User: This small binder is designed against dihydroneopterin aldolase from Nitratifractor. How does it sit?

Target: MKIEIREFRLEAIIGILPEERHTPQALIVDLEAEYSYAAQGFLDYAQLCELIRHILLEGKFSLLEEALLVLKERIFENYPHIDYLFLRLSKPDILSDCRVAVSESWSSVTSAHSEGSEI

Starting binder: SSERRLIRRAIGEAMRDVIYAYARGEISDEEFARIMEPLLRLMAENSDDEEVSERRYEIWGPDGSPVFVLTFRLAS

Expert: Its first strand pairs with the target's strand from Arg99 to Ser105. Its first helix lies against target Ile16, Leu17, Ile94 and Leu95, and an acidic binder loop faces target Lys72. All structures and outcomes here come from computation, not measurement.

User: Binder Arg16, in the first helix, touches target Leu17 and Ile94 and pairs with Glu20. Loop residue Asp49 salt-bridges target Lys72 and hydrogen-bonds to Trp106. Does R16M/D49W improve binding?

Expert: No, a predicted regression. The binder cannot be placed reliably, so its new contacts are unknown. Losing charge pairs may contribute.

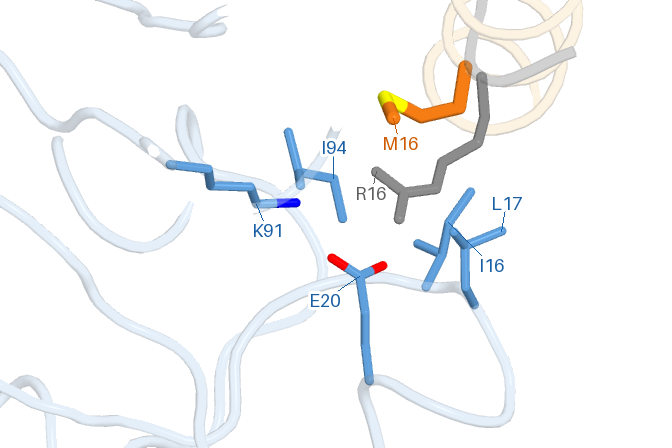
R16M near target Leu17, Glu20 and Ile94, with the old side chain gray, the new orange and target residues blue. The close-ups each come from a single predicted structure, whose polar contacts are dashed; only those that persist from model to model count as bonds in the text.

User: Binder Val52, in that loop, rests against target Glu104 and Trp106. Tell me plainly whether D49E/V52A helps or harms.

Expert: It harms predicted binding greatly, leaving the placement uncertain. Glutamate keeps the charge but reaches farther, possibly spoiling the fit, while alanine offers less surface.

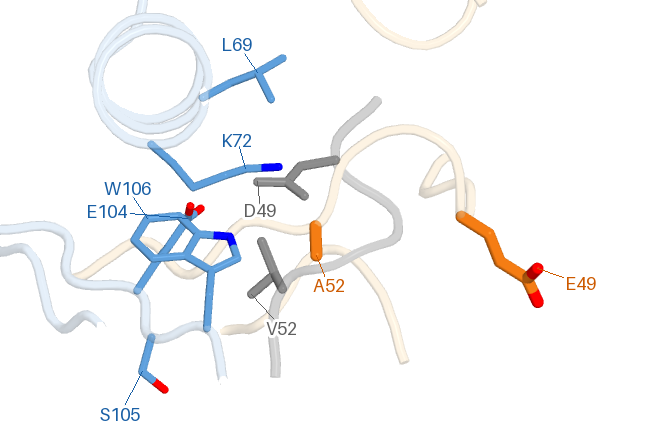
D49E/V52A laid onto the parent's pose, near target Lys72, Glu104 and Trp106.

User: Binder Ser53, in the first strand, bonds backbone to backbone with target Ser105. Does pairing it with another Asp49 mutation, D49W/S53F, damage the interface?

Expert: Yes, predicted binding suffers, with no dependable pose. Tryptophan cannot replace the salt bridge, and both rings may crowd the site.

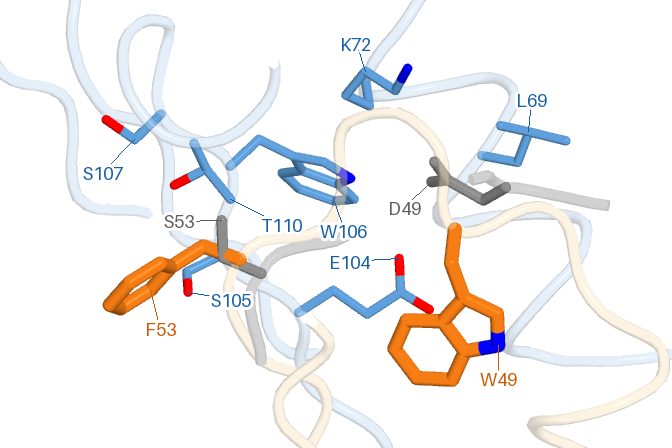
D49W/S53F near target Lys72, Ser105 and Trp106.

User: Binder Arg8, in the first helix, pairs with target Glu66, and strand residue Glu58 bonds to target Ala101's backbone. Is R8K/D49N/E58Y an improvement?

Expert: No, it is computed to be worse, and its position is unclear. Asparagine keeps Asp49's shape without its charge, a plausible cost, though the other mutations could contribute.

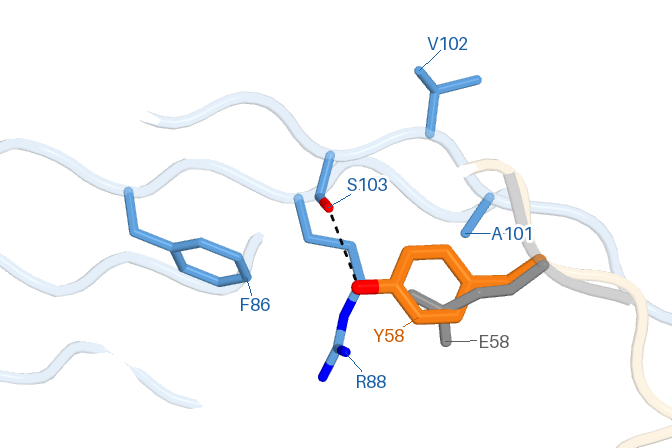
E58Y near target Arg88, Ala101 and Ser103.

User: Binder Met43, in the second helix, touches target Glu65, and loop residue Glu51 salt-bridges target Lys72. With Ser53 changing too, does M43H/E51Q/S53N help or harm?

Expert: It harms, by prediction, and no clear pose emerges. Glutamine removes a negative charge beside Lys72, but its effect isn't isolated.

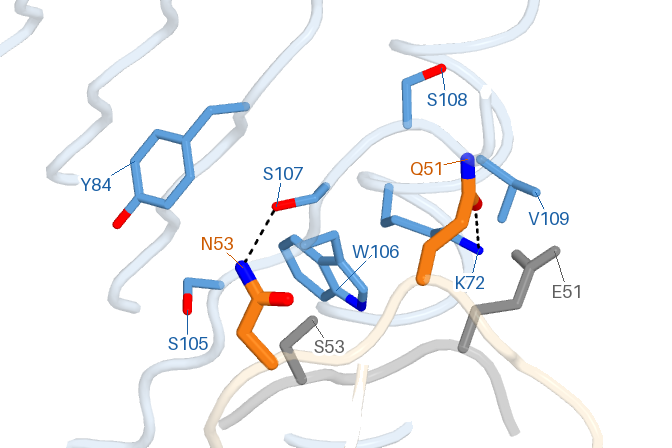
E51Q/S53N near target Lys72, Ser105 and Trp106.

User: Binder Arg55, on the strand, pairs with target Glu104. Would E51L/R55Y, which also replaces that partner of Lys72, damage the interface?

Expert: Yes, binding is expected to suffer, and the placement is unreliable. Neither new side chain can form a salt bridge, and either might be responsible.

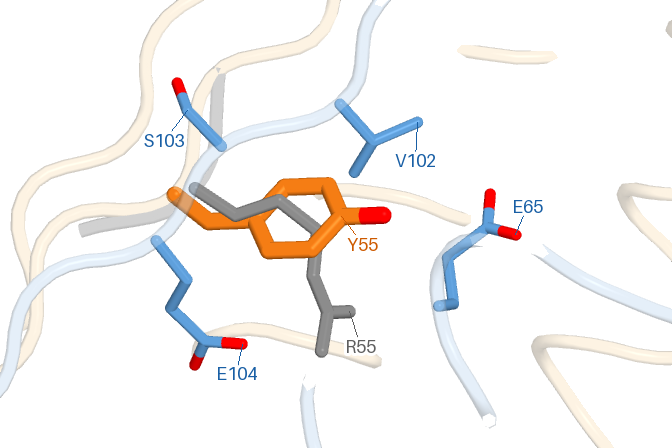
R55Y near target Glu65, Val102 and Glu104.

User: Does E51L/S53A, changing the contacts with target Lys72 and Ser105, improve binding?

Expert: No, another predicted regression without a settled pose. Alanine can still make backbone bonds, so I suspect Glu51's lost charge.

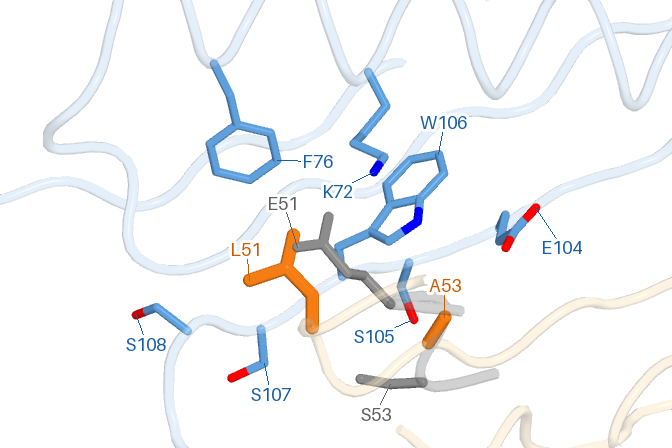
E51L/S53A near target Lys72, Ser105 and Trp106.

User: Binder Pro62, in the loop after the strand, touches target Asp97, while Arg55 pairs with target Glu104. Does R55Q/P62H help or harm?

Expert: Neither, really, in the prediction, so the parent stays. Gln55 hydrogen-bonds to Glu104, and His62 bonds to the target backbone from Ser96 to Cys98. These gains may offset the lost salt bridge.

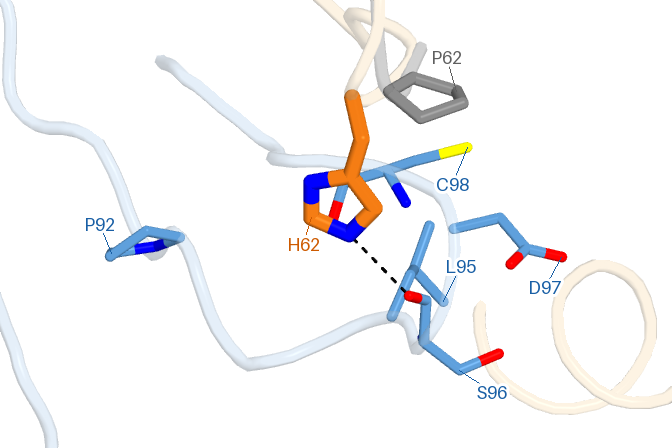
P62H near target Ser96, Asp97 and Cys98.

User: Binder Ala23, in the first helix, touches target Leu95, and Glu58 pairs with target Ala101's backbone. Does A23V/E58Q damage the interface?

Expert: Yes, modelled binding suffers, and the pose is doubtful. Branched valine may fit poorly against Leu95, though Glu58 also loses its charge.

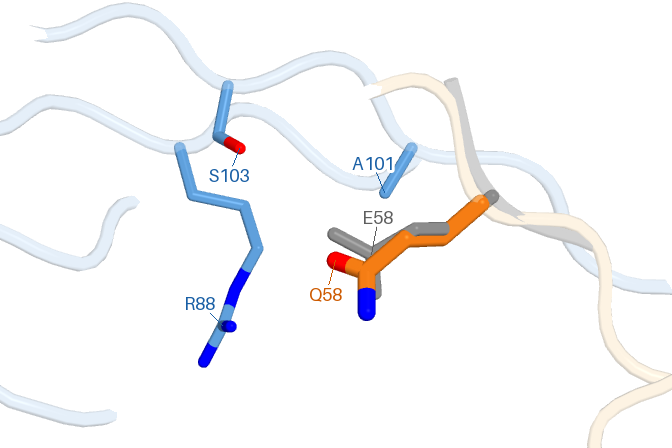
E58Q near target Arg88, Ala101 and Ser103.

User: Is E51Y/P62L, replacing the binder's contacts with target Lys72 and Asp97, an improvement?

Expert: No, it is predicted to regress, with no trustworthy placement. Position 62 has tolerated one change, so Glu51 is again the likelier cause.

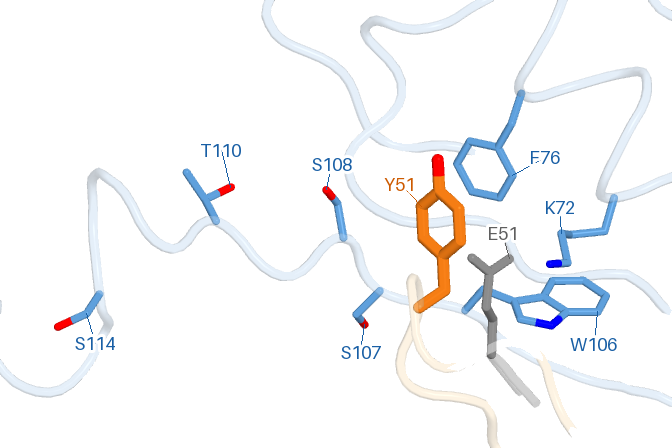
E51Y near target Lys72, Phe76 and Trp106.

User: Binder Trp60, on the strand, lies against target Arg99 and bonds to its backbone, while Ala23 meets target Leu95. Does A23G/W60Y help or harm?

Expert: It helps predicted binding and becomes the parent. Tyr60 keeps both interactions, Gly23 only grazes Leu95, and binder Ser53 gains a bond to target Ser107's backbone. Smaller residues may let the binder settle better, but the contacts don't clearly explain the gain.

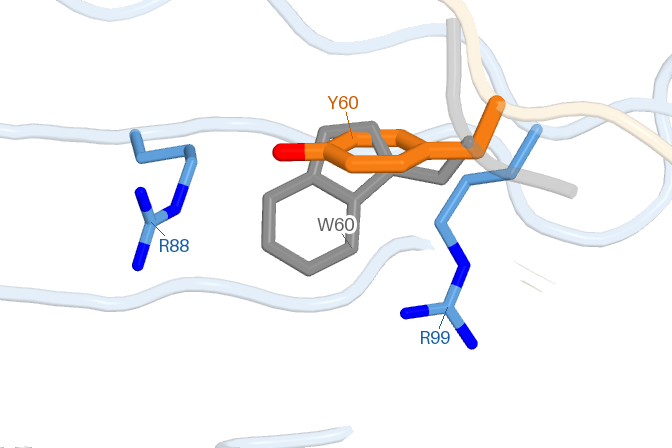
W60Y near target Arg88 and Arg99.

User: Binder Gly12, in the first helix, brushes target Ile16 and Leu63, and Asp49 still holds target Lys72 and Trp106. Would G12E/D49E damage the interface?

Expert: Yes, predicted binding suffers badly, and the pose becomes uncertain. D49E has now appeared in both large losses, suggesting that length matters there.

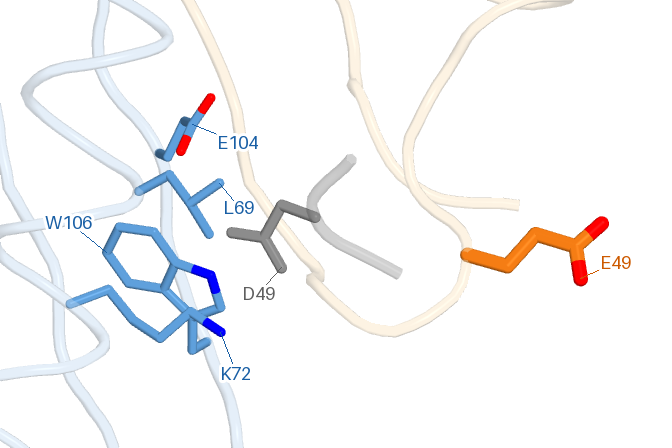
D49E laid onto the parent's pose, near target Leu69, Lys72 and Trp106.

User: In this parent, binder Arg16 touches target Ile16 and Leu17, and Gly12 has only those light contacts. Does G12E/R16T improve binding?

Expert: Yes, a predicted improvement, and it is carried forward. Glu12 lies against target Ile16 and Leu63, despite nearby Glu65's like charge. Thr16 keeps Leu17, and binder Ile59 gains target Cys98. Filling the space beside glycine may help, and the previous loss now points more toward D49E.

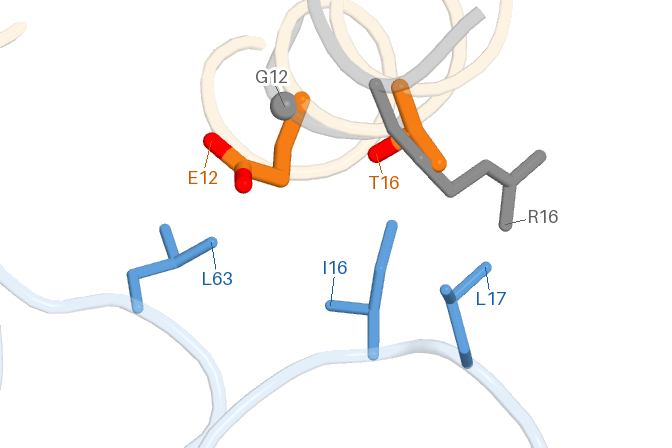
G12E/R16T near target Ile16, Leu17 and Leu63.

User: Binder Phe72, in the second strand, has no lasting target contact. Glu51 holds target Lys72, and Val52 meets Glu104 and Trp106. Does E51L/V52R/F72I help or harm?

Expert: It harms modelled binding severely. Leu51 trades the salt bridge for target Phe76 and Trp106, Arg52 makes only glancing contact, and binder Ser53 loses its bonds to target Ser105 and Ser107. Without Glu51's anchor, this end of the strand may loosen.

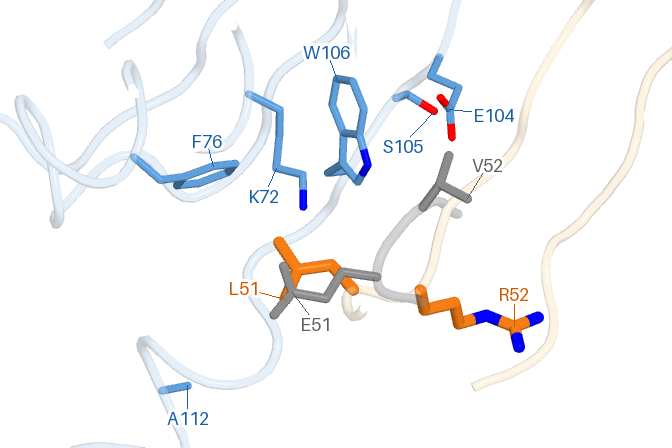
E51L/V52R near target Lys72, Phe76 and Trp106.

User: Binder Ala44, in the second helix, makes no steady target contact, while Asp49 and Glu51 both hold target Lys72. Does A44V/D49E/E51L damage the interface?

Expert: Yes, the computed loss is large. Glu49 merely skims target Leu69 and Trp106, Leu51 meets target Ala112, and Val44 stays clear. The Lys72 salt bridges and Ser53's bonds disappear together, suggesting that the loop steadies the strand pairing.

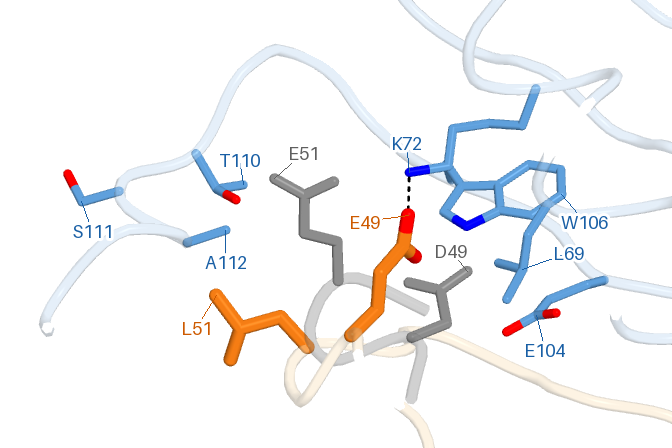
D49E/E51L near target Lys72, Trp106 and Ala112.

User: Binder Asp17, in the first helix, has no regular target contact, and Val52 rests on target Glu104 and Trp106. Is D17L/V52R an improvement?

Expert: Yes, by prediction, making it the new parent. Leu17 reaches target Ile16, a hydrophobic match that may explain the gain, while Arg52 lightly touches Ser105 and Trp106. Binder Arg9 replaces Arg5 at target Glu66, and Glu12 moves from Ile16 and Leu63 to Glu65. V52R is evidently tolerated here, with Glu51 intact.

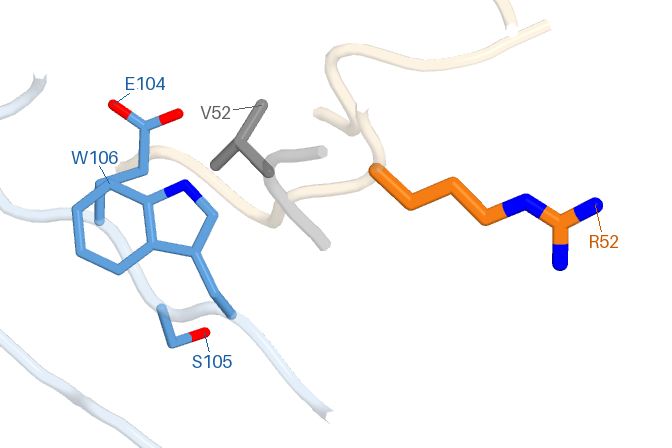
V52R near target Glu104, Ser105 and Trp106.

User: Binder Glu12 now sits against target Glu65. Tyr20, on the same helix, touches target Leu17, Ile94 and Val100 and hydrogen-bonds to Lys91. Arg55 contacts target Glu65 and Val102 and pairs with Glu104. Does E12K/Y20R/R55Y help or harm?

Expert: It helps predicted binding and is kept. The pose shifts: Lys12 lies against target Ile16 and Leu63, Arg20 only brushes the target, and Tyr55 hydrogen-bonds to Glu65 while covering Val102 and Glu104. Binder Arg8 takes over at Glu66. Removing the repulsion at Glu65 may help, though no mutation is isolated. R55Y's earlier loss may owe more to E51L.

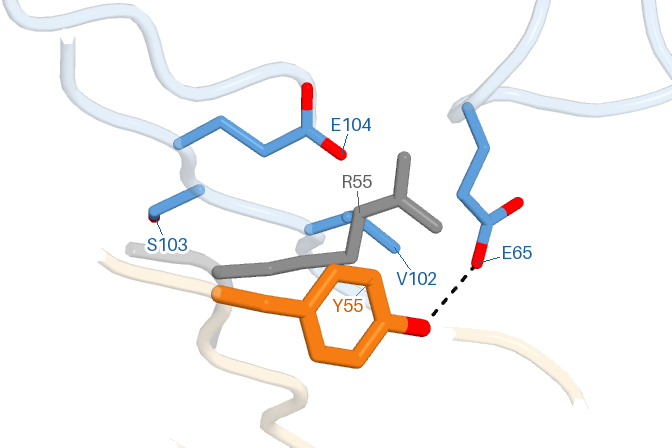
R55Y near target Glu65, Val102 and Glu104.

User: Which design is best overall?

Expert: That one, with a confidently modelled interface and far better predicted binding than the start. It carries G12K/R16T/D17L/Y20R/A23G/V52R/R55Y/W60Y.

Final binder: SSERRLIRRAIKEAMTLVIRAYGRGEISDEEFARIMEPLLRLMAENSDDEERSEYRYEIYGPDGSPVFVLTFRLAS

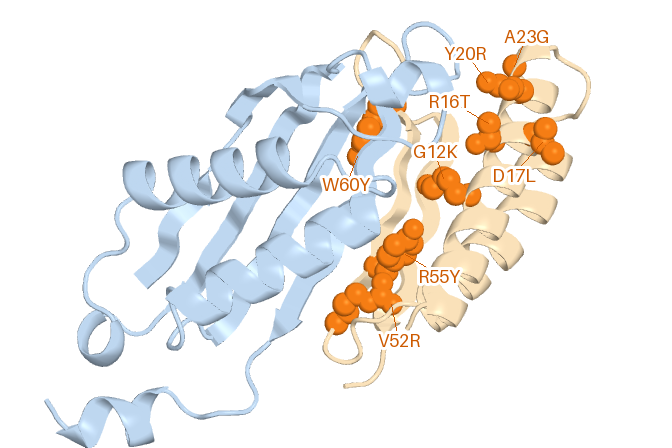
The final complex, with the target pale blue, the binder pale orange and side chains that differ from the start as orange spheres.

User: What does this target want from a binder?

Expert: The predictions favor a strand, binder Ser53 to Tyr60, paired with target Arg99 to Ser105 and anchored by Asp49 and Glu51 at target Lys72. Every variant changing either acid fares worse, although always alongside other mutations.

Along the strand, they favor tyrosines at 55 and 57 over target Val102, and Ile59 against target Leu95 and Cys98. Arg52 ends up paired with target Glu104. On the helix, they favor a positive charge such as Arg8 for target Glu66, a long side chain at 12 against target Ile16 and Leu63, and nonpolar surface from Thr16, Ile19 and Tyr22 against target Ile94 and Leu95.

They argue against lengthening Asp49, neutralizing either loop acid, or trading the Lys72 salt bridges for hydrophobic contact.